# Substitutions in a minibinder against a Hoeflea nucleoside diphosphate kinase regulator

The target is a nucleoside diphosphate kinase regulator from Hoeflea, or possibly one domain of it. Its site spans strands, short helices and loops, combining nonpolar side chains with exposed charges.

Target sequence: MQQTARRKPRITICESDYNRLSNIAAAFAQRSPEIAANLSAEIDRARIVSDTSLDTAIVRMGSAVTYTVDGNPEKTVTLVYPGDADIEAGRISITTPVGTALIGLKAGQSISFAARTGKIHDLTVVQVMQARQPAAAQ

Starting 72-residue minibinder: MSYEEFIKVFYRELKKAKNPEELEKYVEKLSDEDLEDLAFFVEFYANDPNNPRFEIMIDASEEFLKRKGFIQ

Predicted complex (target, then binder):
Amino acid sequence: MQQTARRKPRITICESDYNRLSNIAAAFAQRSPEIAANLSAEIDRARIVSDTSLDTAIVRMGSAVTYTVDGNPEKTVTLVYPGDADIEAGRISITTPVGTALIGLKAGQSISFAARTGKIHDLTVVQVMQARQPAAAQ
Amino acid sequence: MSYEEFIKVFYRELKKAKNPEELEKYVEKLSDEDLEDLAFFVEFYANDPNNPRFEIMIDASEEFLKRKGFIQ
């Protein structure tokens, strides 16, 4: 029996996010090696661009992201660093399964990722809104 | 109740719980709709080691959710 091929689109991450996320993956290696490995696997395959060159449709740290998993209803979260997580405000850490799956994707892209239990799911990005409000987004 | 509204309510109960056993009683009373939303949260958000309440939540809910067929 052959597993369904995993979706692994090229992701793009700005330089400052890459540097900080690398440090976070290293910090988690001892206490949560699975988290560190998942995060490292994503950022290590990324195309890295300057902070000002990152397409505004691409998920970056601080983005508000609308997405679906396996055809479930849409959900909207803000992607944050671990110390800034706030469940009631919809701020999810980069270290969560969804958080790690979201970084570097563009609206319309899909990726296969593992849930906390290890089962493979598909996530699709529907919309990306950046933390700074572009004039058109007000 | 929406997913986001449910998670806010659930998280308040999670913060109050002294141990997994207290939260388990609350989980066992949830409707199937709320259990579907809880399962989504447990599967996709609940591994942040900077939030120690997640360990209590997993201990209180994961086996029940598996038995009921909401997660694997």
């Amino acid at each position: 029996m052959q597993q369904t091929a995993r979706r692994k689109p090229r992701i793009t991450i700005c330089e400052s996010d890459y540097n900080r996320l690398s440090n976070i993956a290293a910090a988690f290696a001892q206490r949560s090696p699975e988290i560190a490995a998942n995060l490292s696997a994503e950022i290590d395959r990324a195309r890295i661009v300057s902070d000002t060159s990152l397409d505004t449709a691409i998920v970056r740290m601080g983005s508000a992201v609308t997405y679906t998993v396996d055809g479930n209803p849409e959900k909207t979260v803000t992607l944050v660093y671990p110390g800034d997580a706030d469940i009631e405000a919809g701020r999810i850490s980069i270290t969560t399964p969804v958080g790690t799956a979201l970084i570097g994707l563009k609206a319309g892209q899909s990726i296969s990722f593992a849930a906390r239990t290890g089962k493979i799911h598909d996530l699709t990005v529907v919309q990306v809104m950046q933390a700074r409000q572009p004039a058109a987004a007000q | 109740m929406s997913y986001e509204e449910f998670i806010k309510v659930f998280y308040r109960e999670l913060k109050k719980a002294k141990n997994p056993e207290e939260l388990e009683k609350y989980v066992e009373k949830l409707s199937d709709e709320d259990l579907e939303d809880l399962a989504f949260f447990v599967e996709f958000y609940a591994n942040d080691p900077n939030n120690p309440r997640f360990e209590i939540m997993i201990d209180a809910s994961e086996e029940f959710l598996k038995r009921k067929g909401f997660i694997q």

All structures and binding effects described here are computed rather than measured. Each variant is built on and compared with the reference, the best design up to that point.

## Helix 3 and its surroundings

Incorporating E4Q, E43L and Y45E is predicted to boost affinity. Binder Gln4 hydrogen-bonds to the backbone of target Ile87 and Glu88, whereas Glu4 only grazed the target. Leu43 keeps the backbone bond to target Arg116 and the packing on Ala115, trading a hydrogen bond to Thr117 for packing. Glu45 gives up the tyrosine's contacts with target Ile92 and Val98 but still hydrogen-bonds to Tyr67. No single substitution can be credited, and all three are carried forward.

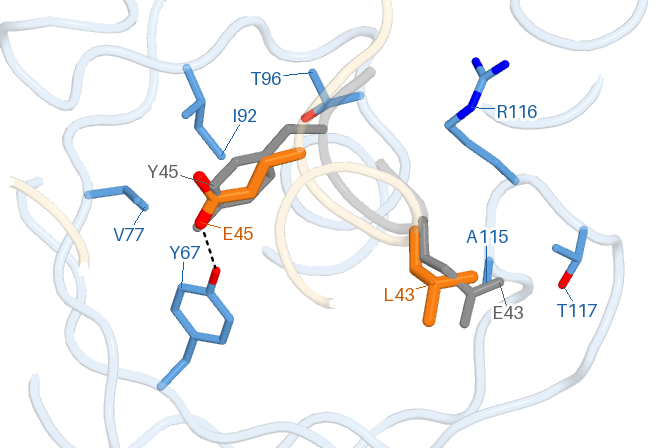
Y45E and E43L near target Tyr67, Ile92, Ala115 and Thr117, with old side chains gray, new ones orange and target residues blue. Each close-up shows one of several predicted models, with close polar atoms joined by dashes; the text goes by what most predictions agree on, which may be fewer bonds.

With V42G, F44M and N50D, the binder is expected to grip the target far worse. No reliable bound arrangement emerges. In the reference, binder Phe44 lies against target Val69, Val98, Phe113, Ala115 and His121. Methionine may fill this largely nonpolar pocket poorly, and glycine may loosen helix 3, but their effects cannot be separated from that of N50D.

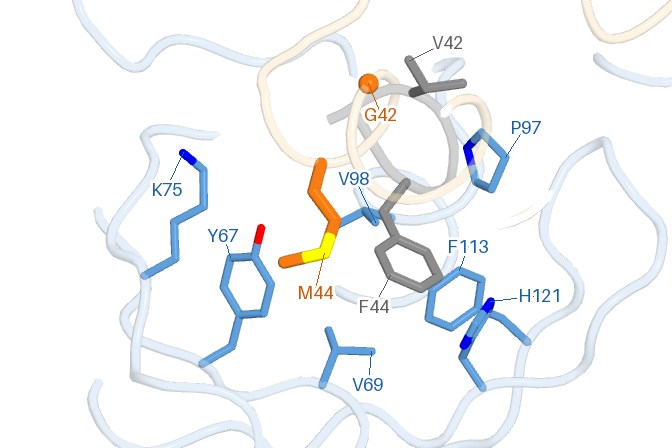
F44M and V42G with target Val69, Val98, Phe113 and His121.

If Q4A, E45R and I71S are introduced, the predicted verdict is severe impairment. The binder's placement becomes uncertain. Alanine cannot make Gln4's side-chain hydrogen bonds, and Arg45 reverses the charge beside target Tyr67. Either could contribute, as could replacing binder Ile71, although it only brushed target Thr117.

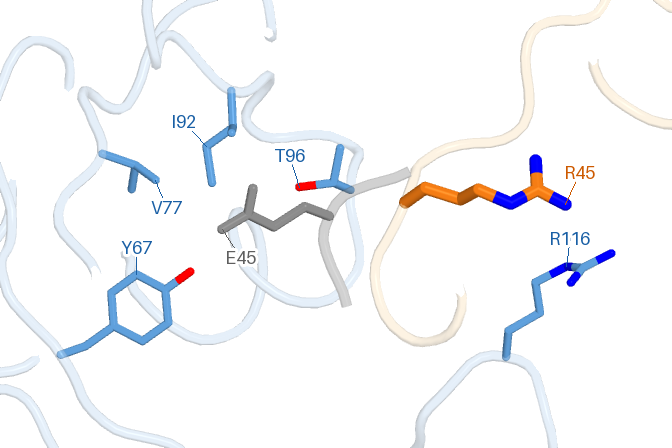
E45R with target Tyr67, Val77 and Ile92.

Evaluated alone, F40I gives a binder predicted to bind far more weakly than the reference. Binder Phe40 rests on target Tyr67, Val69, Asn72 and Lys75, and with isoleucine no dependable complex is modelled. A branched aliphatic side chain probably cannot cover the same surface as the flat ring.

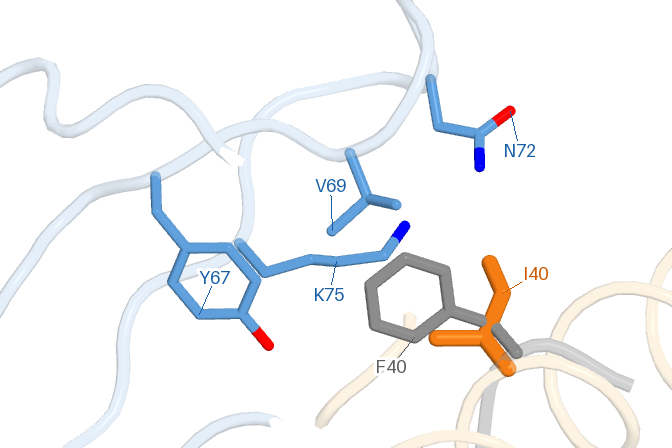
F40I with target Tyr67, Val69, Asn72 and Lys75.

## Around target Arg116 and the adjoining pocket

For the binder carrying E62M, predicted association is favored over the reference. Binder Glu62 scarcely reached target Thr117, whereas Met62 lies against Arg116, which also gains salt bridges from binder Glu55 and Asp59. Methionine plausibly suits the arginine's aliphatic stem while the carboxylates engage its charged tip. E62M joins the reference.

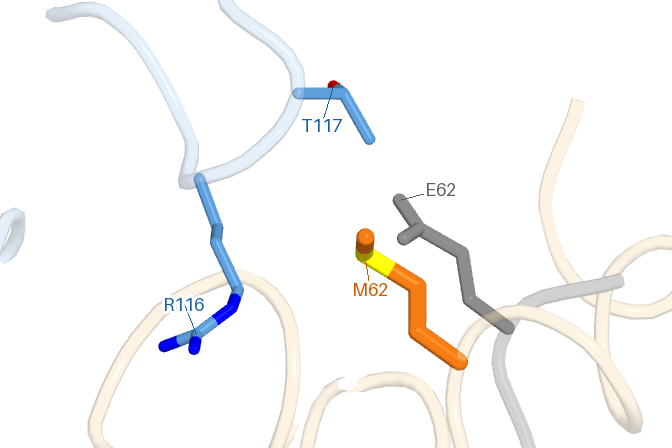
E62M with target Arg116 and Thr117.

Incorporating V42K is expected to reduce affinity. Valine and lysine both make only marginal contact with target Arg116, so the contacts do not explain the loss, though a positive charge near that arginine may be unfavorable.

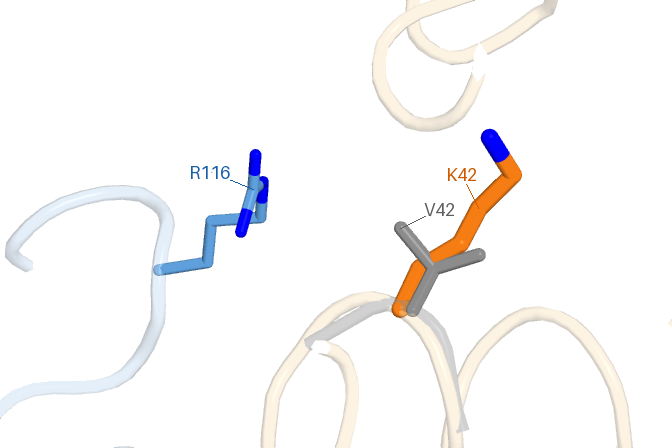
V42K beside target Arg116.

With V42W, F44M and E55W, the modelled grip is far worse. The variant has no well-defined placement. It removes both the Phe44 ring and Glu55's salt bridge to target Arg116 while adding two bulky tryptophans, and any of these changes could be responsible.

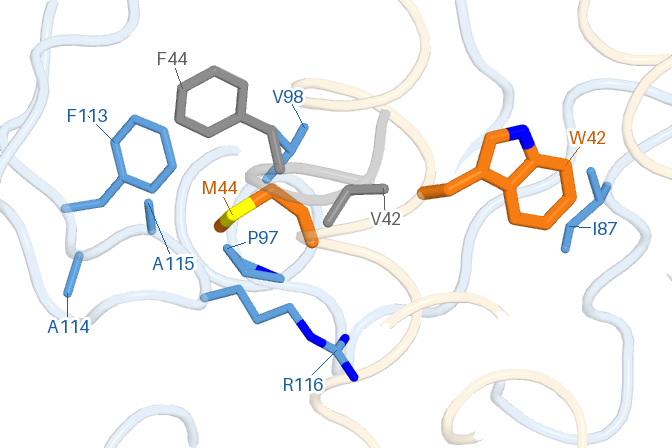
F44M and V42W, overlaid on the reference pose, with target Val98, Phe113 and Arg116.

If Y11V, F44H and E55L are introduced, binding is predicted to be greatly impaired. The new contacts cannot be assigned reliably. Valine is smaller than the Tyr11 that covered target Ile87 and Glu88, histidine brings polarity to the pocket position, and leucine cannot form a salt bridge with target Arg116. Their individual costs remain unresolved.

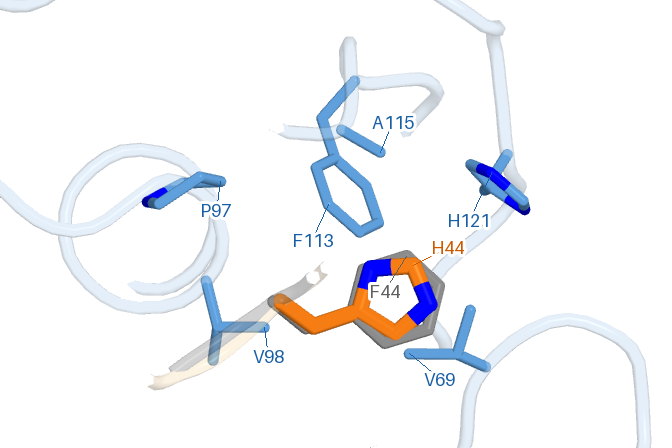
F44H with target Val69, Val98, Phe113 and His121.

Evaluated together, F40R, V42E and A46T give much weaker predicted binding than the reference. No trustworthy complex results. Binder Val42 and Ala46 had little target contact, whereas Phe40 was well packed. Losing its ring is a plausible cause, consistent with F40I, but the other substitutions may contribute.

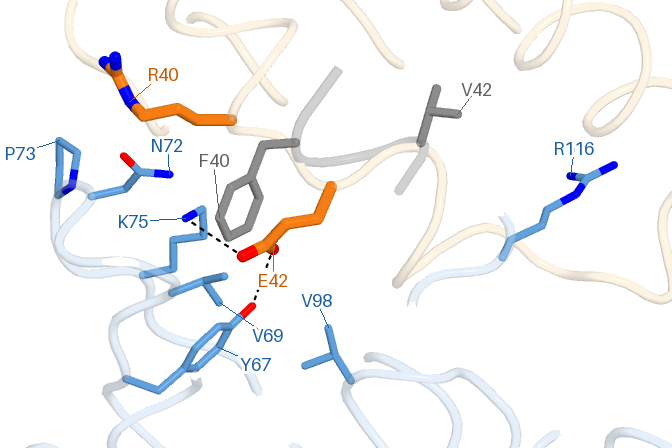
F40R and V42E with target Tyr67, Val69, Lys75 and Arg116.

## The loop after helix 3, and helix 1

For the binder carrying N47G, computed association is favored over the reference. Binder Asn47 hydrogen-bonded to target Thr95 and leaned on Thr96, while Gly47 only skims target Ile87 and Thr96. Nearby, binder Pro49 gains packing on target Ser93. Glycine's backbone freedom may let the loop settle in a way that outweighs the lost bond. N47G is carried forward.

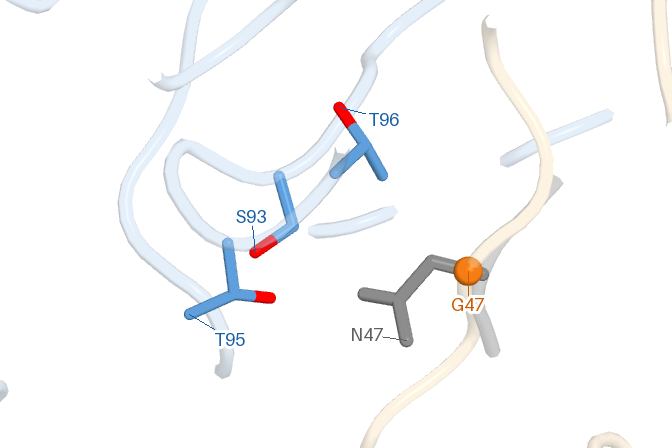
N47G with target Ser93, Thr95 and Thr96.

Incorporating I7Y is predicted to lower affinity. Tyrosine packs on target Ile87, which isoleucine hardly reached, but binder Gln4 loses its bond to that residue and Lys15 its salt bridge to target Glu88. The binder's loop contacts also rearrange. The larger ring may displace helix 1.

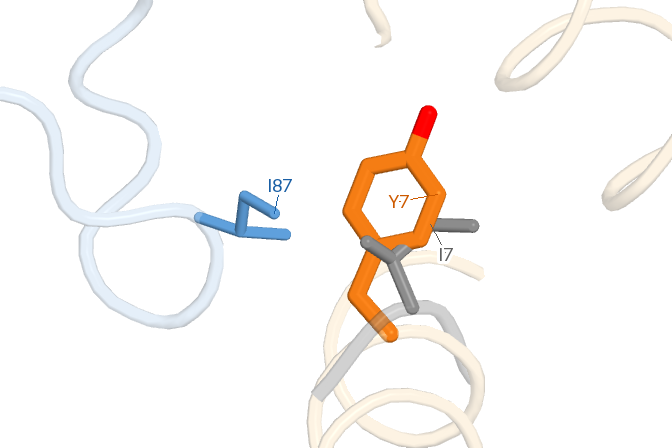
I7Y beside target Ile87.

With R12K, the binder is predicted to grip about the same. Binder Arg12 packs against target Glu88 and forms a salt bridge with it, whereas lysine makes only glancing contact. That bridge appears dispensable, perhaps because binder Lys15 also pairs with this glutamate. The reference keeps Arg12.

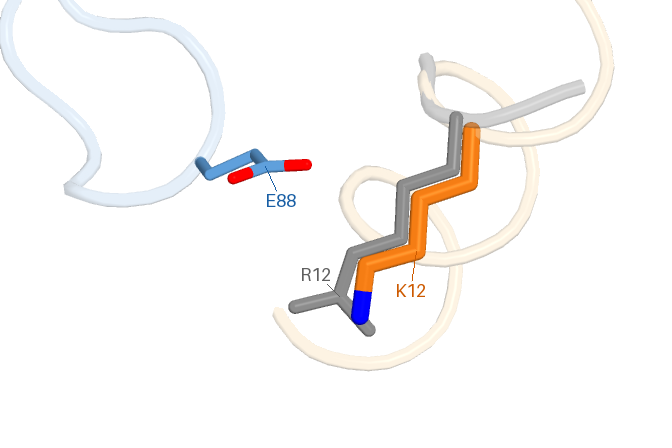
R12K beside target Glu88.

## The target's strand surface

If F44N is introduced, the computed verdict is a large impairment. Binder Asn44 keeps the backbone bond to target Val98 and contact with Phe113, but loses Val69, Ala115 and His121. Binder Phe40 also loses part of its packing, and gains at Val42 and Glu45 do not compensate. The pocket seems to need a large nonpolar ring, in keeping with the methionine and histidine variants.

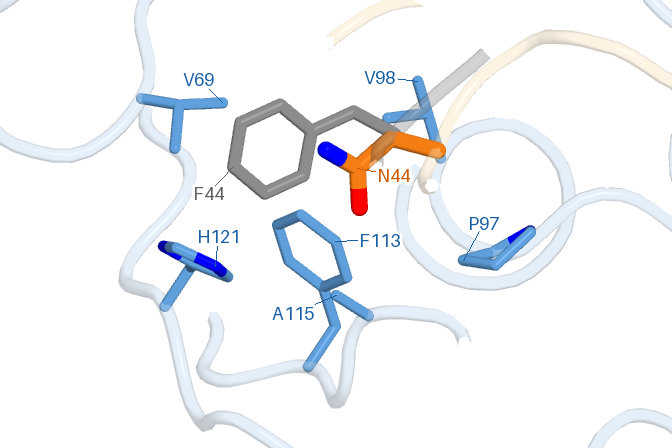
F44N with target Val69, Val98, Phe113, Ala115 and His121.

On evaluation, Y3R is predicted to bind far more weakly than the reference. Both side chains lie against target Lys75, but arginine places a positive charge close to the lysine's own. Repulsion likely replaces a favorable contact between ring and lysine.

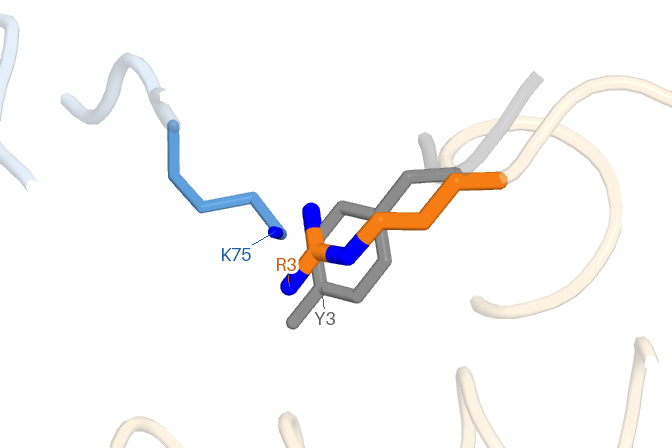
Y3R beside target Lys75.

## Around target Ile87 and Glu88, and the neighboring binder loop

For the binder carrying K8R, I58W and D59Q, predicted association is disfavored relative to the reference. Arg8 adds a hydrogen bond to the backbone of target Glu88, and Trp58 maintains packing on target Arg116. However, that arginine loses its salt bridges from binder positions 55 and 59. This may outweigh the new polar contacts made by the binder's loop, although no substitution is isolated.

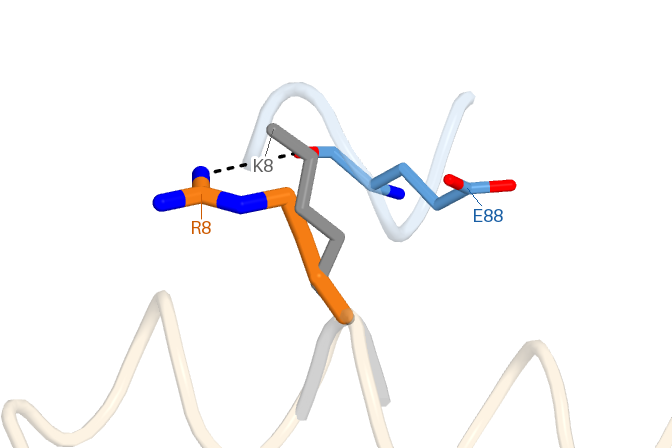
K8R beside target Glu88.

Incorporating K8Y, F41I and G47M is expected to reduce affinity sharply. Tyr8 largely loses the lysine's contact with target Glu88, Ile41 still meets target Ile87, and Met47 adds little contact. The Gln4 hydrogen bond and Arg12 salt bridge also disappear from the binder. A disturbed helix 1 and a less flexible loop are both possible causes.

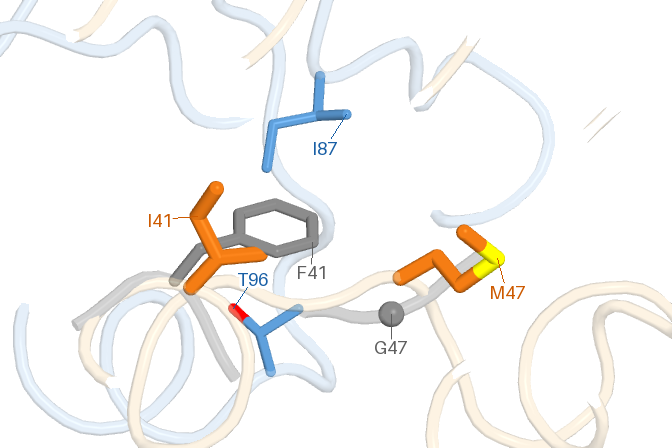
G47M and F41I with target Ile87 and Thr96.

With A46Q, the modelled grip is far worse. Binder Ala46 lightly touches target Thr96, Pro97 and Arg116, while glutamine finds no stable partner. The binder shifts, and its Pro49 leaves target Pro82 and Ser93. The loop may have room only for a small side chain here.

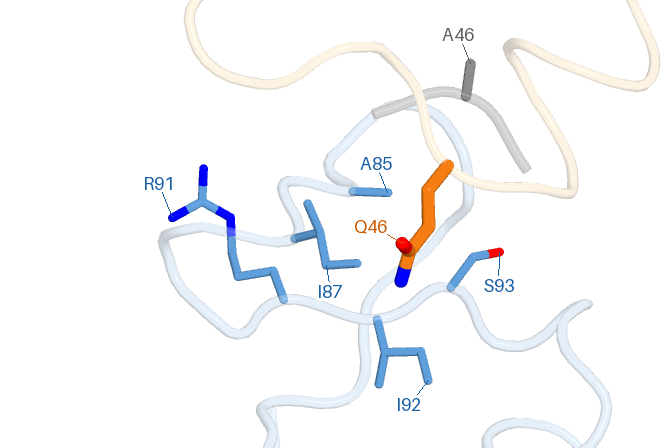
A46Q, with the reference binder overlaid on the variant's pose, near target Ala85, Ile87, Ile92 and Ser93.

If Y11L is introduced, the predicted verdict is essentially no change. Leucine retains the tyrosine's packing on target Ile87 but not on Glu88, while other contacts are both gained and lost. A sizeable nonpolar side chain may suffice here. The reference keeps Tyr11.

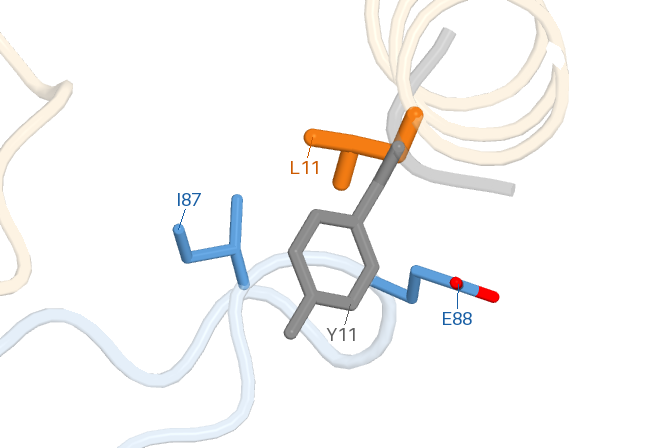
Y11L with target Ile87 and Glu88.

## The whole interface

The best design carries E4Q, E43L, Y45E, N47G and E62M. It is predicted to bind far better than the starting design, and its interface is modelled with confidence.

Final sequence: MSYQEFIKVFYRELKKAKNPEELEKYVEKLSDEDLEDLAFFVLFEAGDPNNPRFEIMIDASMEFLKRKGFIQ

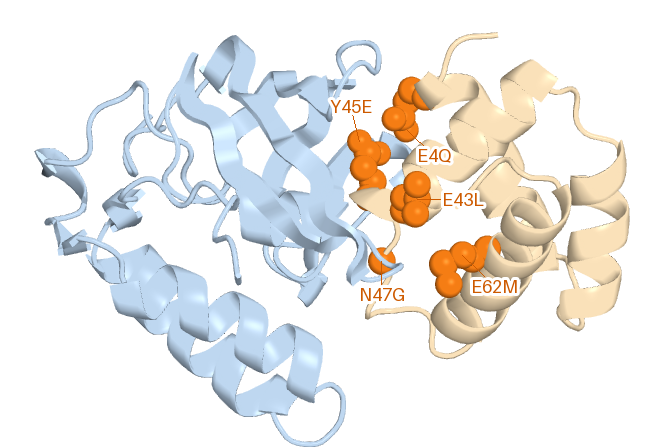
The final complex, with the target pale blue, the binder pale orange and side chains that differ from the start as orange spheres.

The predictions favor a binder anchored by aromatic rings: Phe44 in the pocket formed by target Val69, Phe113, Ala115 and His121, Phe40 on the adjacent surface, and Tyr3 against target Lys75. Backbone bonds from binder positions 43 and 44 accompany this core. Around target Arg116, they favor nonpolar packing from binder Ile58 and Met62, with carboxylates at 55 and 59. The binder's loop fares best with small residues, Ala46 and Gly47. Gln4, Leu43 and Glu45 are supported only as a group, while positions 11 and 12 tolerate leucine and lysine, respectively.

The predictions disfavor removing the anchoring rings, placing positive charge at binder positions 3 or 42, and adding bulk at 7 or 46. They also suggest that a new contact helps little when it costs existing ones elsewhere in the interface.